The starting design is a helical minibinder of 66 residues, modelled against a CoA-binding protein from Chloroflexota.

Target sequence: MRSEKEILEQSQIIAVVGATSKEKRPGNIAPNFLINCGFTIIPVNPMEESVHGIPCVPDLDSITEQIDIVSVFRRSDAVPEITDAAIRIKASAVWMQEGVEHQKSASKLQANNIDVISNRCIHCAINDHFPDGLKKDKS

Starting binder: QREPDYFEFERLMFRYMNAFDINEDREQAREYFEEARRYAEGTSFEDPEDREEVRDNLAYMYDRLN

The predicted pose of the binder on its target:
């Protein structure tokens, strides 16, 4: 299991499940913050066309890129379905936002060699580990 | 670069939003709102835009609870 800092340093492509265009929502604020850090964001939301100008995909299975982090902004009862999809697409990590956790899913992800962060604000983690800012190098 | 007290308010605001918007737990959200409000009342924010943003977000959080 990689640490939070290692995951953040080594990742480029983040699929955000529960991303939204609604202002003042965790699924709106966090993706914007991640974009400003230089991460490549794929918003996953079947009910929206775009988030922060980026076209949404309806589900994780629609993504053909290798996903470094599946960032989860959904209620804990949605986590089992997201876990199964993350395993199918062989995501490198699943990051469950603060207030989101599911122990059986976390165990299943670990058994499939997928790093798991639970009940943790990704925005806060970046500020904690990188107080001077995190900048990703994009080609 | 961001000031530490702005980041601390933002952390509390995210806790509120996660409780309110993700978990639909209004009692927990109210507790985080009160914590955010107390922090803001005890903190001087140097940047006027930060002060206004803090005020606006507290009003937003309060209105949603009531």
């Amino acid at each position: 299991m990689r640490s939070e800092k290692e995951i953040l340093e080594q990742s480029q492509i983040i699929a955000v499940v529960g991303a939204t265009s609604k202002e003042k929502r965790p699924g709106n604020i966090a993706p914007n913050f991640l974009i400003n850090c230089g991460f490549t964001i794929i918003p996953v939301n079947p009910m929206e066309e775009s988030v922060h100008g980026i076209p949404c995909v309806p589900d994780l299975d629609s993504i053909t890129e290798q996903i470094d982090i599946v960032s989860v902004f959904r209620r804990s009862d949605a986590v089992p379905e997201i876990t199964d999809a993350a395993i199918r697409i062989k995501a490198s990590a699943v990051w469950m936002q603060e207030g989101v956790e599911h122990q059986k899913s976390a165990s299943k992800l670990q058994a499939n060699n997928i790093d798991v962060i639970s009940n943790r604000c990704i925005h806060c983690a970046i500020n904690d580990h990188f107080p001077d800012g995190l900048k990703k190098d994009k080609s | 670069q961001r000031e530490p007290d702005y980041f601390e308010f933002e952390r509390l605001m995210f806790r509120y939003m996660n409780a309110f918007d993700i978990n639909e737990d209004r009692e927990q959200a109210r507790e985080y709102f009160e914590e955010a409000r107390r922090y803001a009342e005890g903190t001087s924010f140097e940047d006027p835009e930060d002060r206004e943003e803090v005020r606006d977000n507290l009003a937003y959080m309060y209105d949603r609870l009531n």

The binder's first helix supplies most of the interface. Its early turns lie against the target's H123, C124 and N127, its middle covers I29 and P26, and its far end reaches target loops bearing F73 and E98. The third helix adds contacts with the target's K24 and R25.

Nothing here was made or tested: structures and binding effects alike are predictions. Mutations always refer to the binder, and each mutant is compared with the parent sequence, the best design up to that point.

## Mutant 1: E10->Q + I22->E + N57->V

In the parent, E10 hydrogen-bonds to the target's H123, I22 rests against its P26 and F73, and N57 hydrogen-bonds to its K24. The mutant ranks far lower, with no reliable pose. Placing a charge on a nonpolar patch is a plausible cause, as is valine's inability to hydrogen-bond through its side chain, but the effects cannot be separated.

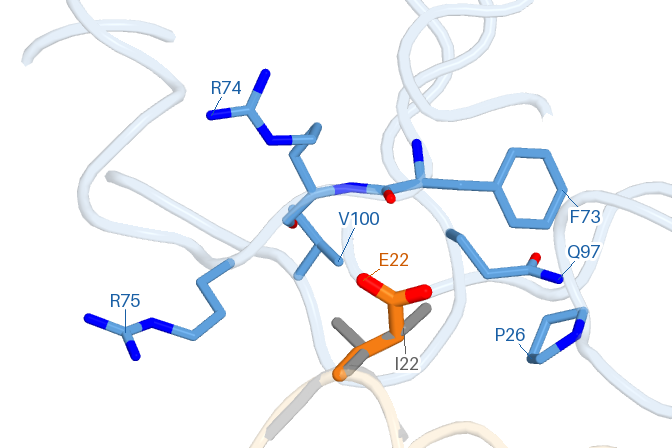
I22->E overlaid on the parent's pose near the target's P26 and F73, with the old side chain gray, the new one orange and target residues blue. Only one of the repeated predictions is pictured each time, with dashes for its possible hydrogen bonds; only those that persist from model to model count as bonds in the text.

## Mutant 2: R11->I

R11 lies against the target's C124 and forms a salt bridge with D128, though it also sits near the like-charged R120. Isoleucine scores below the parent, and its placement on the target is uncertain. A short, branched side chain probably lacks the reach and polar tip that suit this spot.

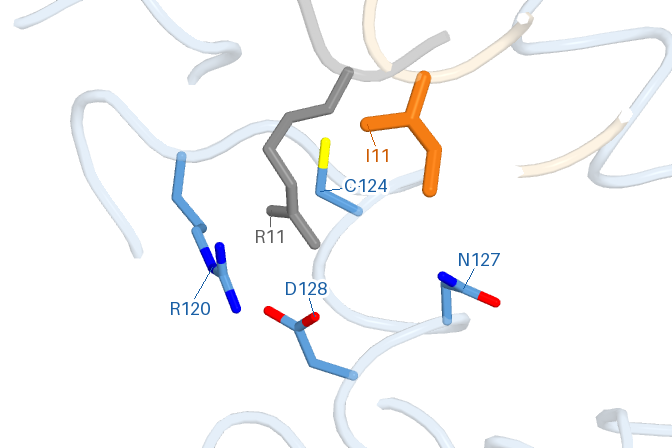
R11->I beside the target's R120, C124 and D128.

## Mutant 3: F7->I

F7, early in the first helix, leans on the target's N127. The mutant is predicted to bind better and becomes the parent sequence. I7 touches the same residue, so an aromatic ring seems unnecessary, although the contacts do not explain the gain.

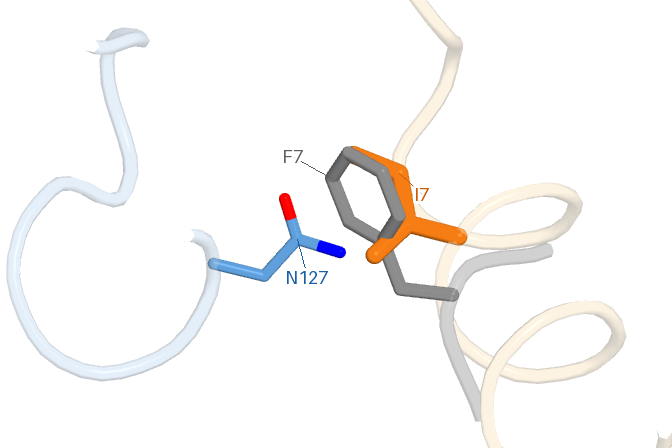
F7->I next to the target's N127.

## Mutant 4: F14->L + D21->Y

F14 sits among the target's I29, C121 and H123, while D21 lies over P26 and forms a salt bridge with R25. This pair ranks higher, and both mutations are kept.

L14 retains I29 and H123, and Y21 stays against R25 and P26, exchanging the salt bridge for a hydrogen bond. The binder's I22 now reaches the target's V100, and its R64 no longer crowds the like-charged R25, though Y60 loses a hydrogen bond there. Better seating of the helix may be responsible, but neither mutation can be credited alone.

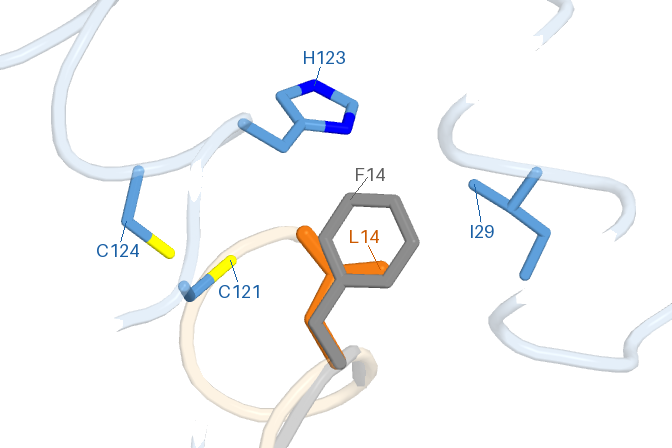
F14->L among the target's I29, C121 and H123.

## Mutant 5: E8->Q + N18->S

E8 has no lasting contact, whereas N18 touches and hydrogen-bonds to the target's Q97. The mutant is superior by the score and takes over as parent. Q8 remains free, while S18 bonds to the backbone of the target's E98. The binder's R15 also settles against E98, and its Y21 against K24. A smaller polar residue may let the helix sit closer, although removing the charge at position 8 could contribute.

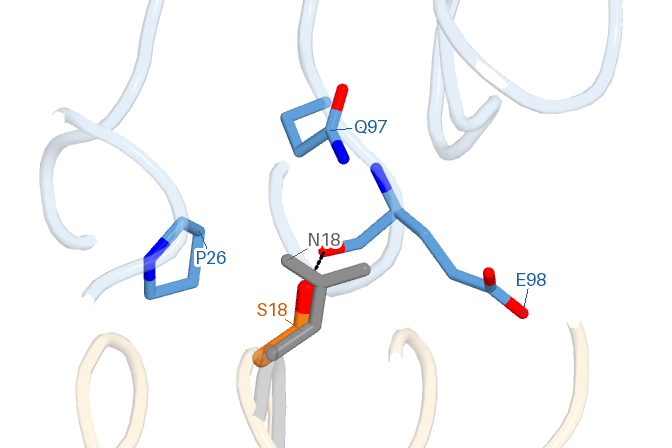
N18->S near the target's Q97 and E98.

## Mutant 6: M17->A

M17 stretches across the target's K24 and P26. With alanine, the design is predicted to bind far worse and has no dependable pose. In this parent, a methyl group presumably leaves too much of that surface uncovered.

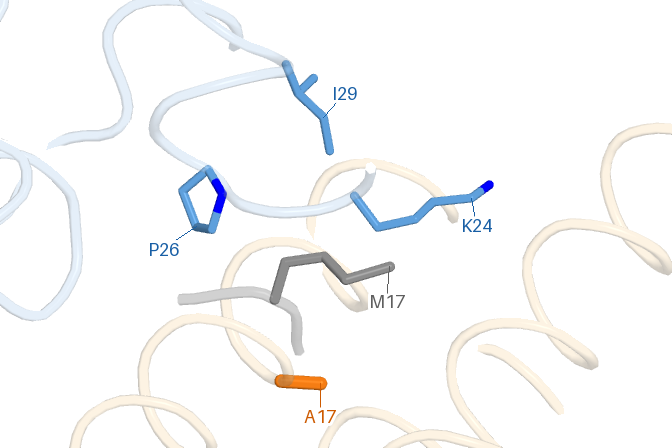
M17->A overlaid on the parent's pose by the target's K24, P26 and I29.

## Mutant 7: Y16->F + M17->A + D56->E

The same truncation at the target's K24 and P26 now accompanies mutations of Y16 and D56, neither of which steadily touches the target. The combination scores far below the parent.

A17 reaches only P26. The binder's S18 loses its backbone bond, Y21 leaves the target's K24, and I22 leaves F73. New contacts, including a salt bridge from the binder's E24 to the target's R75, apparently fail to compensate.

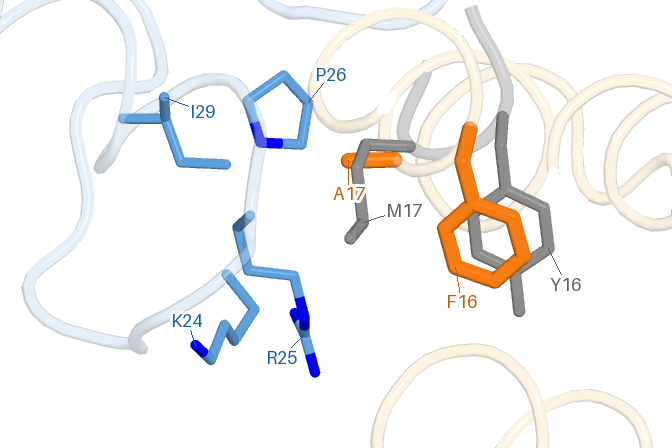
M17->A + Y16->F with the target's K24, R25, P26 and I29.

## Mutant 8: E3->S + M17->A + Y21->E

E3 sits in a loop without steady target contact. M17 covers the target's K24 and P26, and Y21 lies against both while hydrogen-bonding to R25. This mutant ranks higher, and all three mutations are carried forward.

The pose shifts. A17 touches P26, and E21 forms a salt bridge with R25. Further along, the binder's Q8 bonds to the target's N127, E10 meets I29, and R11 gives up D128 while gaining H123. The new seating may be what makes alanine acceptable, a reminder that a mutation's effect can depend on its companions.

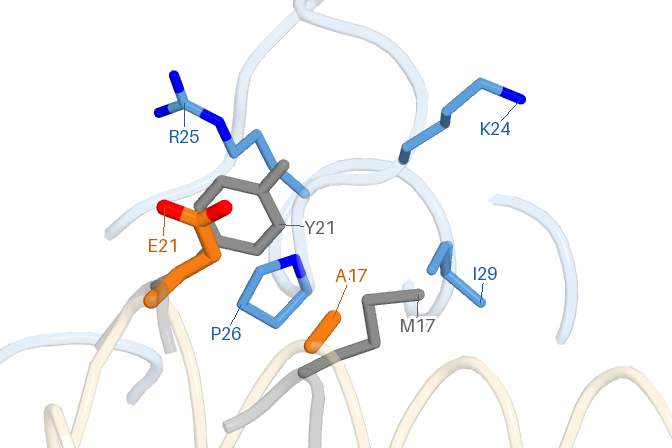
Y21->E + M17->A against the target's K24, R25 and P26.

## Mutant 9: Y60->D

Y60, on the third helix, rests against the target's K24. Aspartate is far inferior by the score, and the pose becomes unreliable. Although an acid could attract lysine, it likely cannot replace a broad ring lying along the lysine's carbon chain.

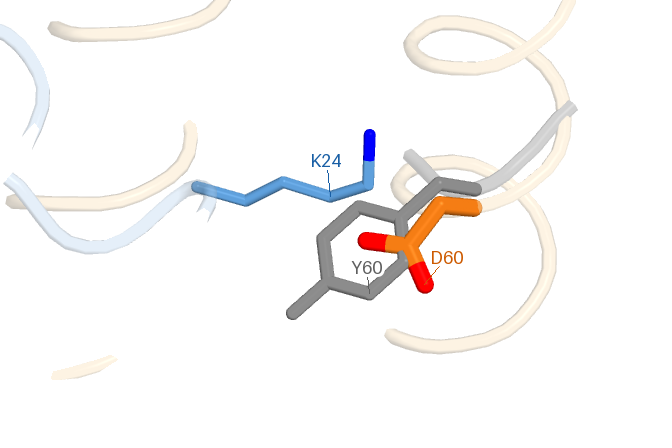
Y60->D overlaid on the parent's pose beside the target's K24.

## Mutant 10: Q8->L + E21->N + Y32->F

Q8 hydrogen-bonds to the target's N127, E21 pairs with R25, and Y32, on the second helix, touches and hydrogen-bonds to E98. The mutant ranks far lower, without a trustworthy pose. Each mutation removes a polar group or charge that the parent uses, so any of them could be responsible.

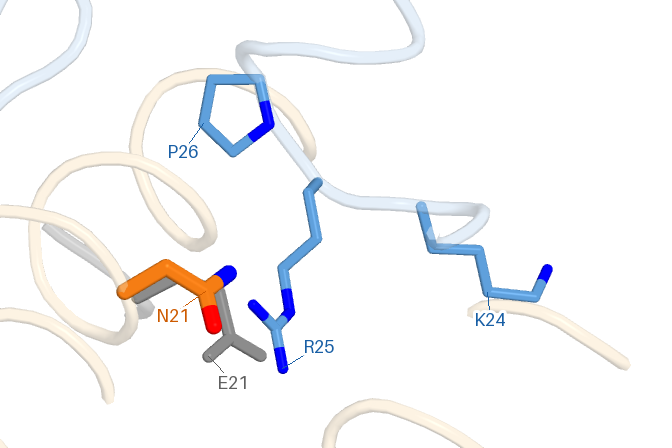
E21->N near the target's K24, R25 and P26.

## Mutant 11: R15->K + Y32->F + Y60->L

R15 touches the target's C124 and forms a salt bridge with E98, which Y32 also engages, while Y60 covers K24. Predicted binding is far worse, and the binder's position is uncertain. These mutations look conservative, yet together they shorten a basic side chain and remove a hydroxyl facing E98 and the ring on K24, which may weaken both sites.

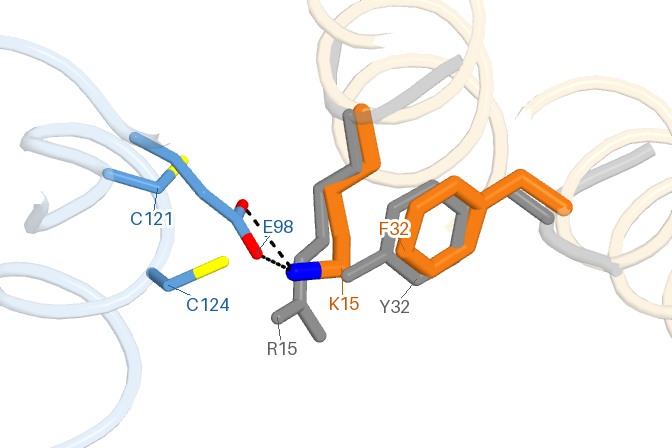
R15->K + Y32->F around the target's E98 and C124.

## Mutant 12: Y60->N

This mutation replaces the tyrosine lying on the target's K24 with a small neutral amide. It scores far below the parent and yields no convincing pose. Since aspartate and asparagine fare alike, the loss of tyrosine's bulk is a likelier cause than charge.

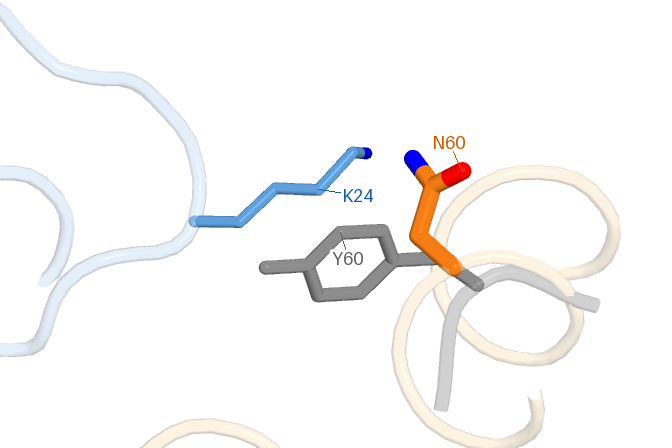
Y60->N overlaid on the parent's pose at the target's K24.

## Mutant 13: N57->D

N57 hydrogen-bonds to the target's K24 from the third helix. The mutant ranks far lower, and no reliable pose emerges. The contacts do not explain this, because aspartate has nearly the same shape and should complement lysine. One possibility is repulsion from nearby acidic residues of the binder itself.

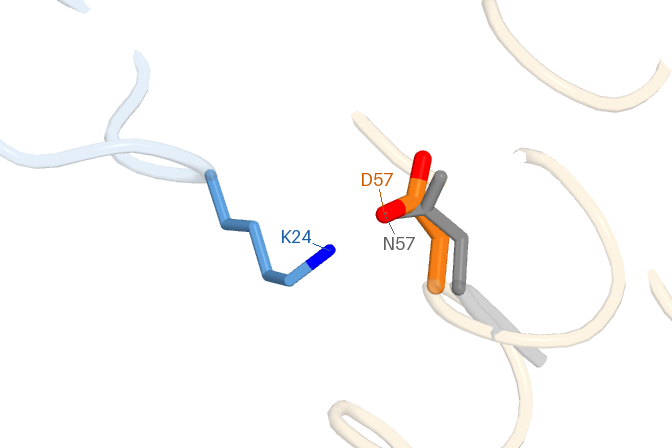
N57->D overlaid on the parent's pose near the target's K24.

## Mutant 14: R11->N + E21->V + Y60->W

R11 now spans the target's H123, C124 and N127, E21 pairs with R25, and Y60 lies on K24. The result is far inferior by the score, with an uncertain pose. Lost reach at position 11 and lost charge at 21 are both plausible causes, so this says little about tryptophan itself.

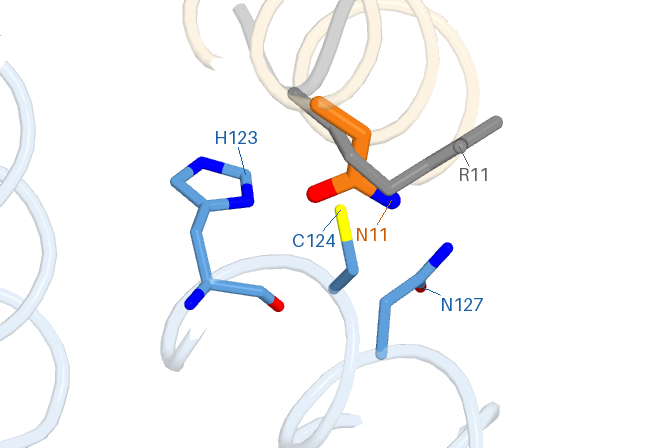
R11->N facing the target's H123, C124 and N127.

## Mutant 15: R11->S + L14->Y + A17->M

R11 covers the target's H123, C124 and N127. L14 nestles among P26, I29, A30, C121 and H123, and A17 touches P26. The mutant is predicted to bind far worse and finds no dependable placement. Tyrosine and the restored methionine may be too large for the shifted pose, while serine gives up arginine's reach.

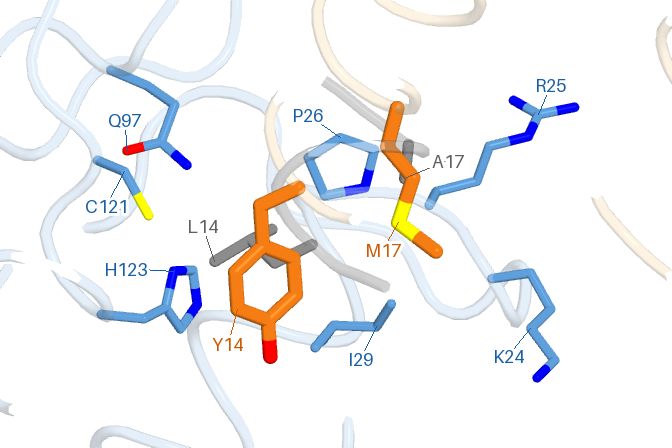
L14->Y + A17->M with the target's P26, I29, C121 and H123.

## Mutant 16: N23->S + D50->E + Y62->R

N23 touches the target's G99 and hydrogen-bonds to the backbone of E98, while D50 and Y62, on the third helix, have no steady target contacts. This mutant scores above the parent and replaces it.

S23 only grazes G99, and E50 and R62 stay clear of the target. The binder's I22 gains contact with V100, while M13 leaves I29. The smaller serine may make room for I22, but the contacts alone do not account for the improvement.

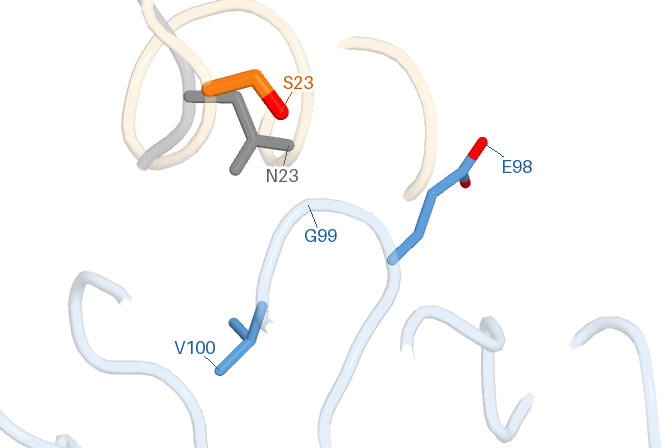
N23->S beside the target's E98, G99 and V100.

## Mutant 17: E21->L + I22->H + N57->S

E21 forms its salt bridge with the target's R25, I22 sits among P26, F73 and V100, and N57 bonds to K24. The mutant ranks far lower, with no credible pose. Losing the charge pair, making the nonpolar contact more polar and shortening the partner of K24 could each contribute.

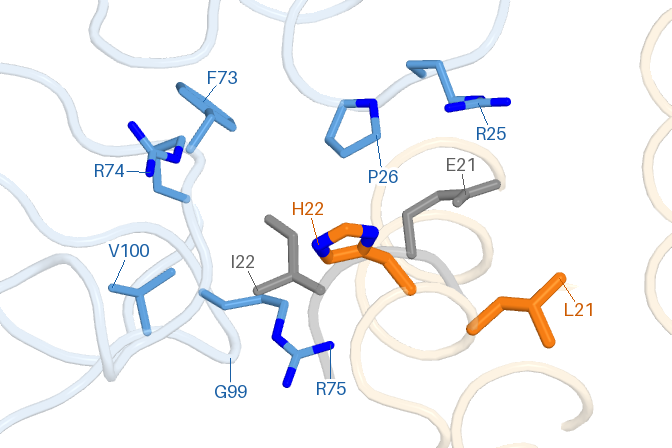
I22->H + E21->L overlaid on the parent's pose by the target's R25, P26, F73 and V100.

## What the predictions favor

The best design is mutant 16, which also inherits the mutations of mutants 3, 4, 5 and 8, with position 21 ending as glutamate. It ranks far higher than the start, and its interface is predicted with confidence.

Final binder: QRSPDYIQFERLMLRYASAFEISEDREQAREYFEEARRYAEGTSFEDPEEREEVRDNLAYMRDRLN

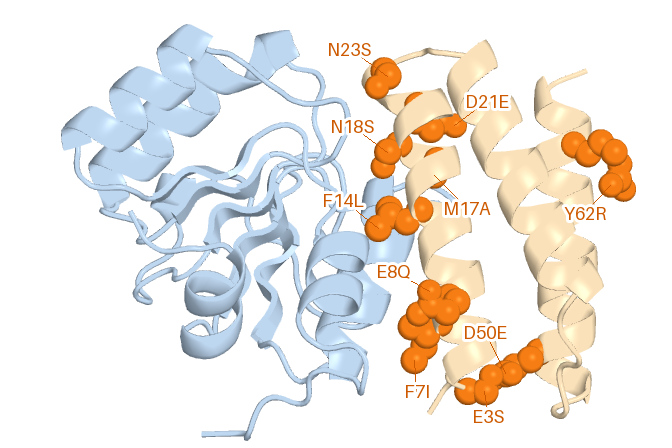
The final complex, with the target pale blue, the binder pale orange and side chains that differ from the start shown as orange spheres.

The predictions favor medium-sized nonpolar side chains at two sites: L14 in the hollow around the target's I29, C121 and H123, and I22 against its P26, F73 and V100. Small residues suit binder positions 17, 18 and 23 in the final pose, although alanine at 17 succeeds only alongside E3->S + Y21->E.

Around these, the favored binder matches the target's polar groups, with E21 on R25, E24 on R75, R15 and Y32 on E98, E10 on H123, S18 on Q97 and Q8 on N127. It also keeps a long arginine at position 11, and holds the target's K24 with N57 and Y60.

The clearest things to avoid, each tried alone, are a small polar residue at 60, aspartate at 57 and isoleucine at 11. Polar residues at 22, tyrosine at 14 and loss of the final acid at 21 also look unfavorable, though that evidence comes only from combined mutations.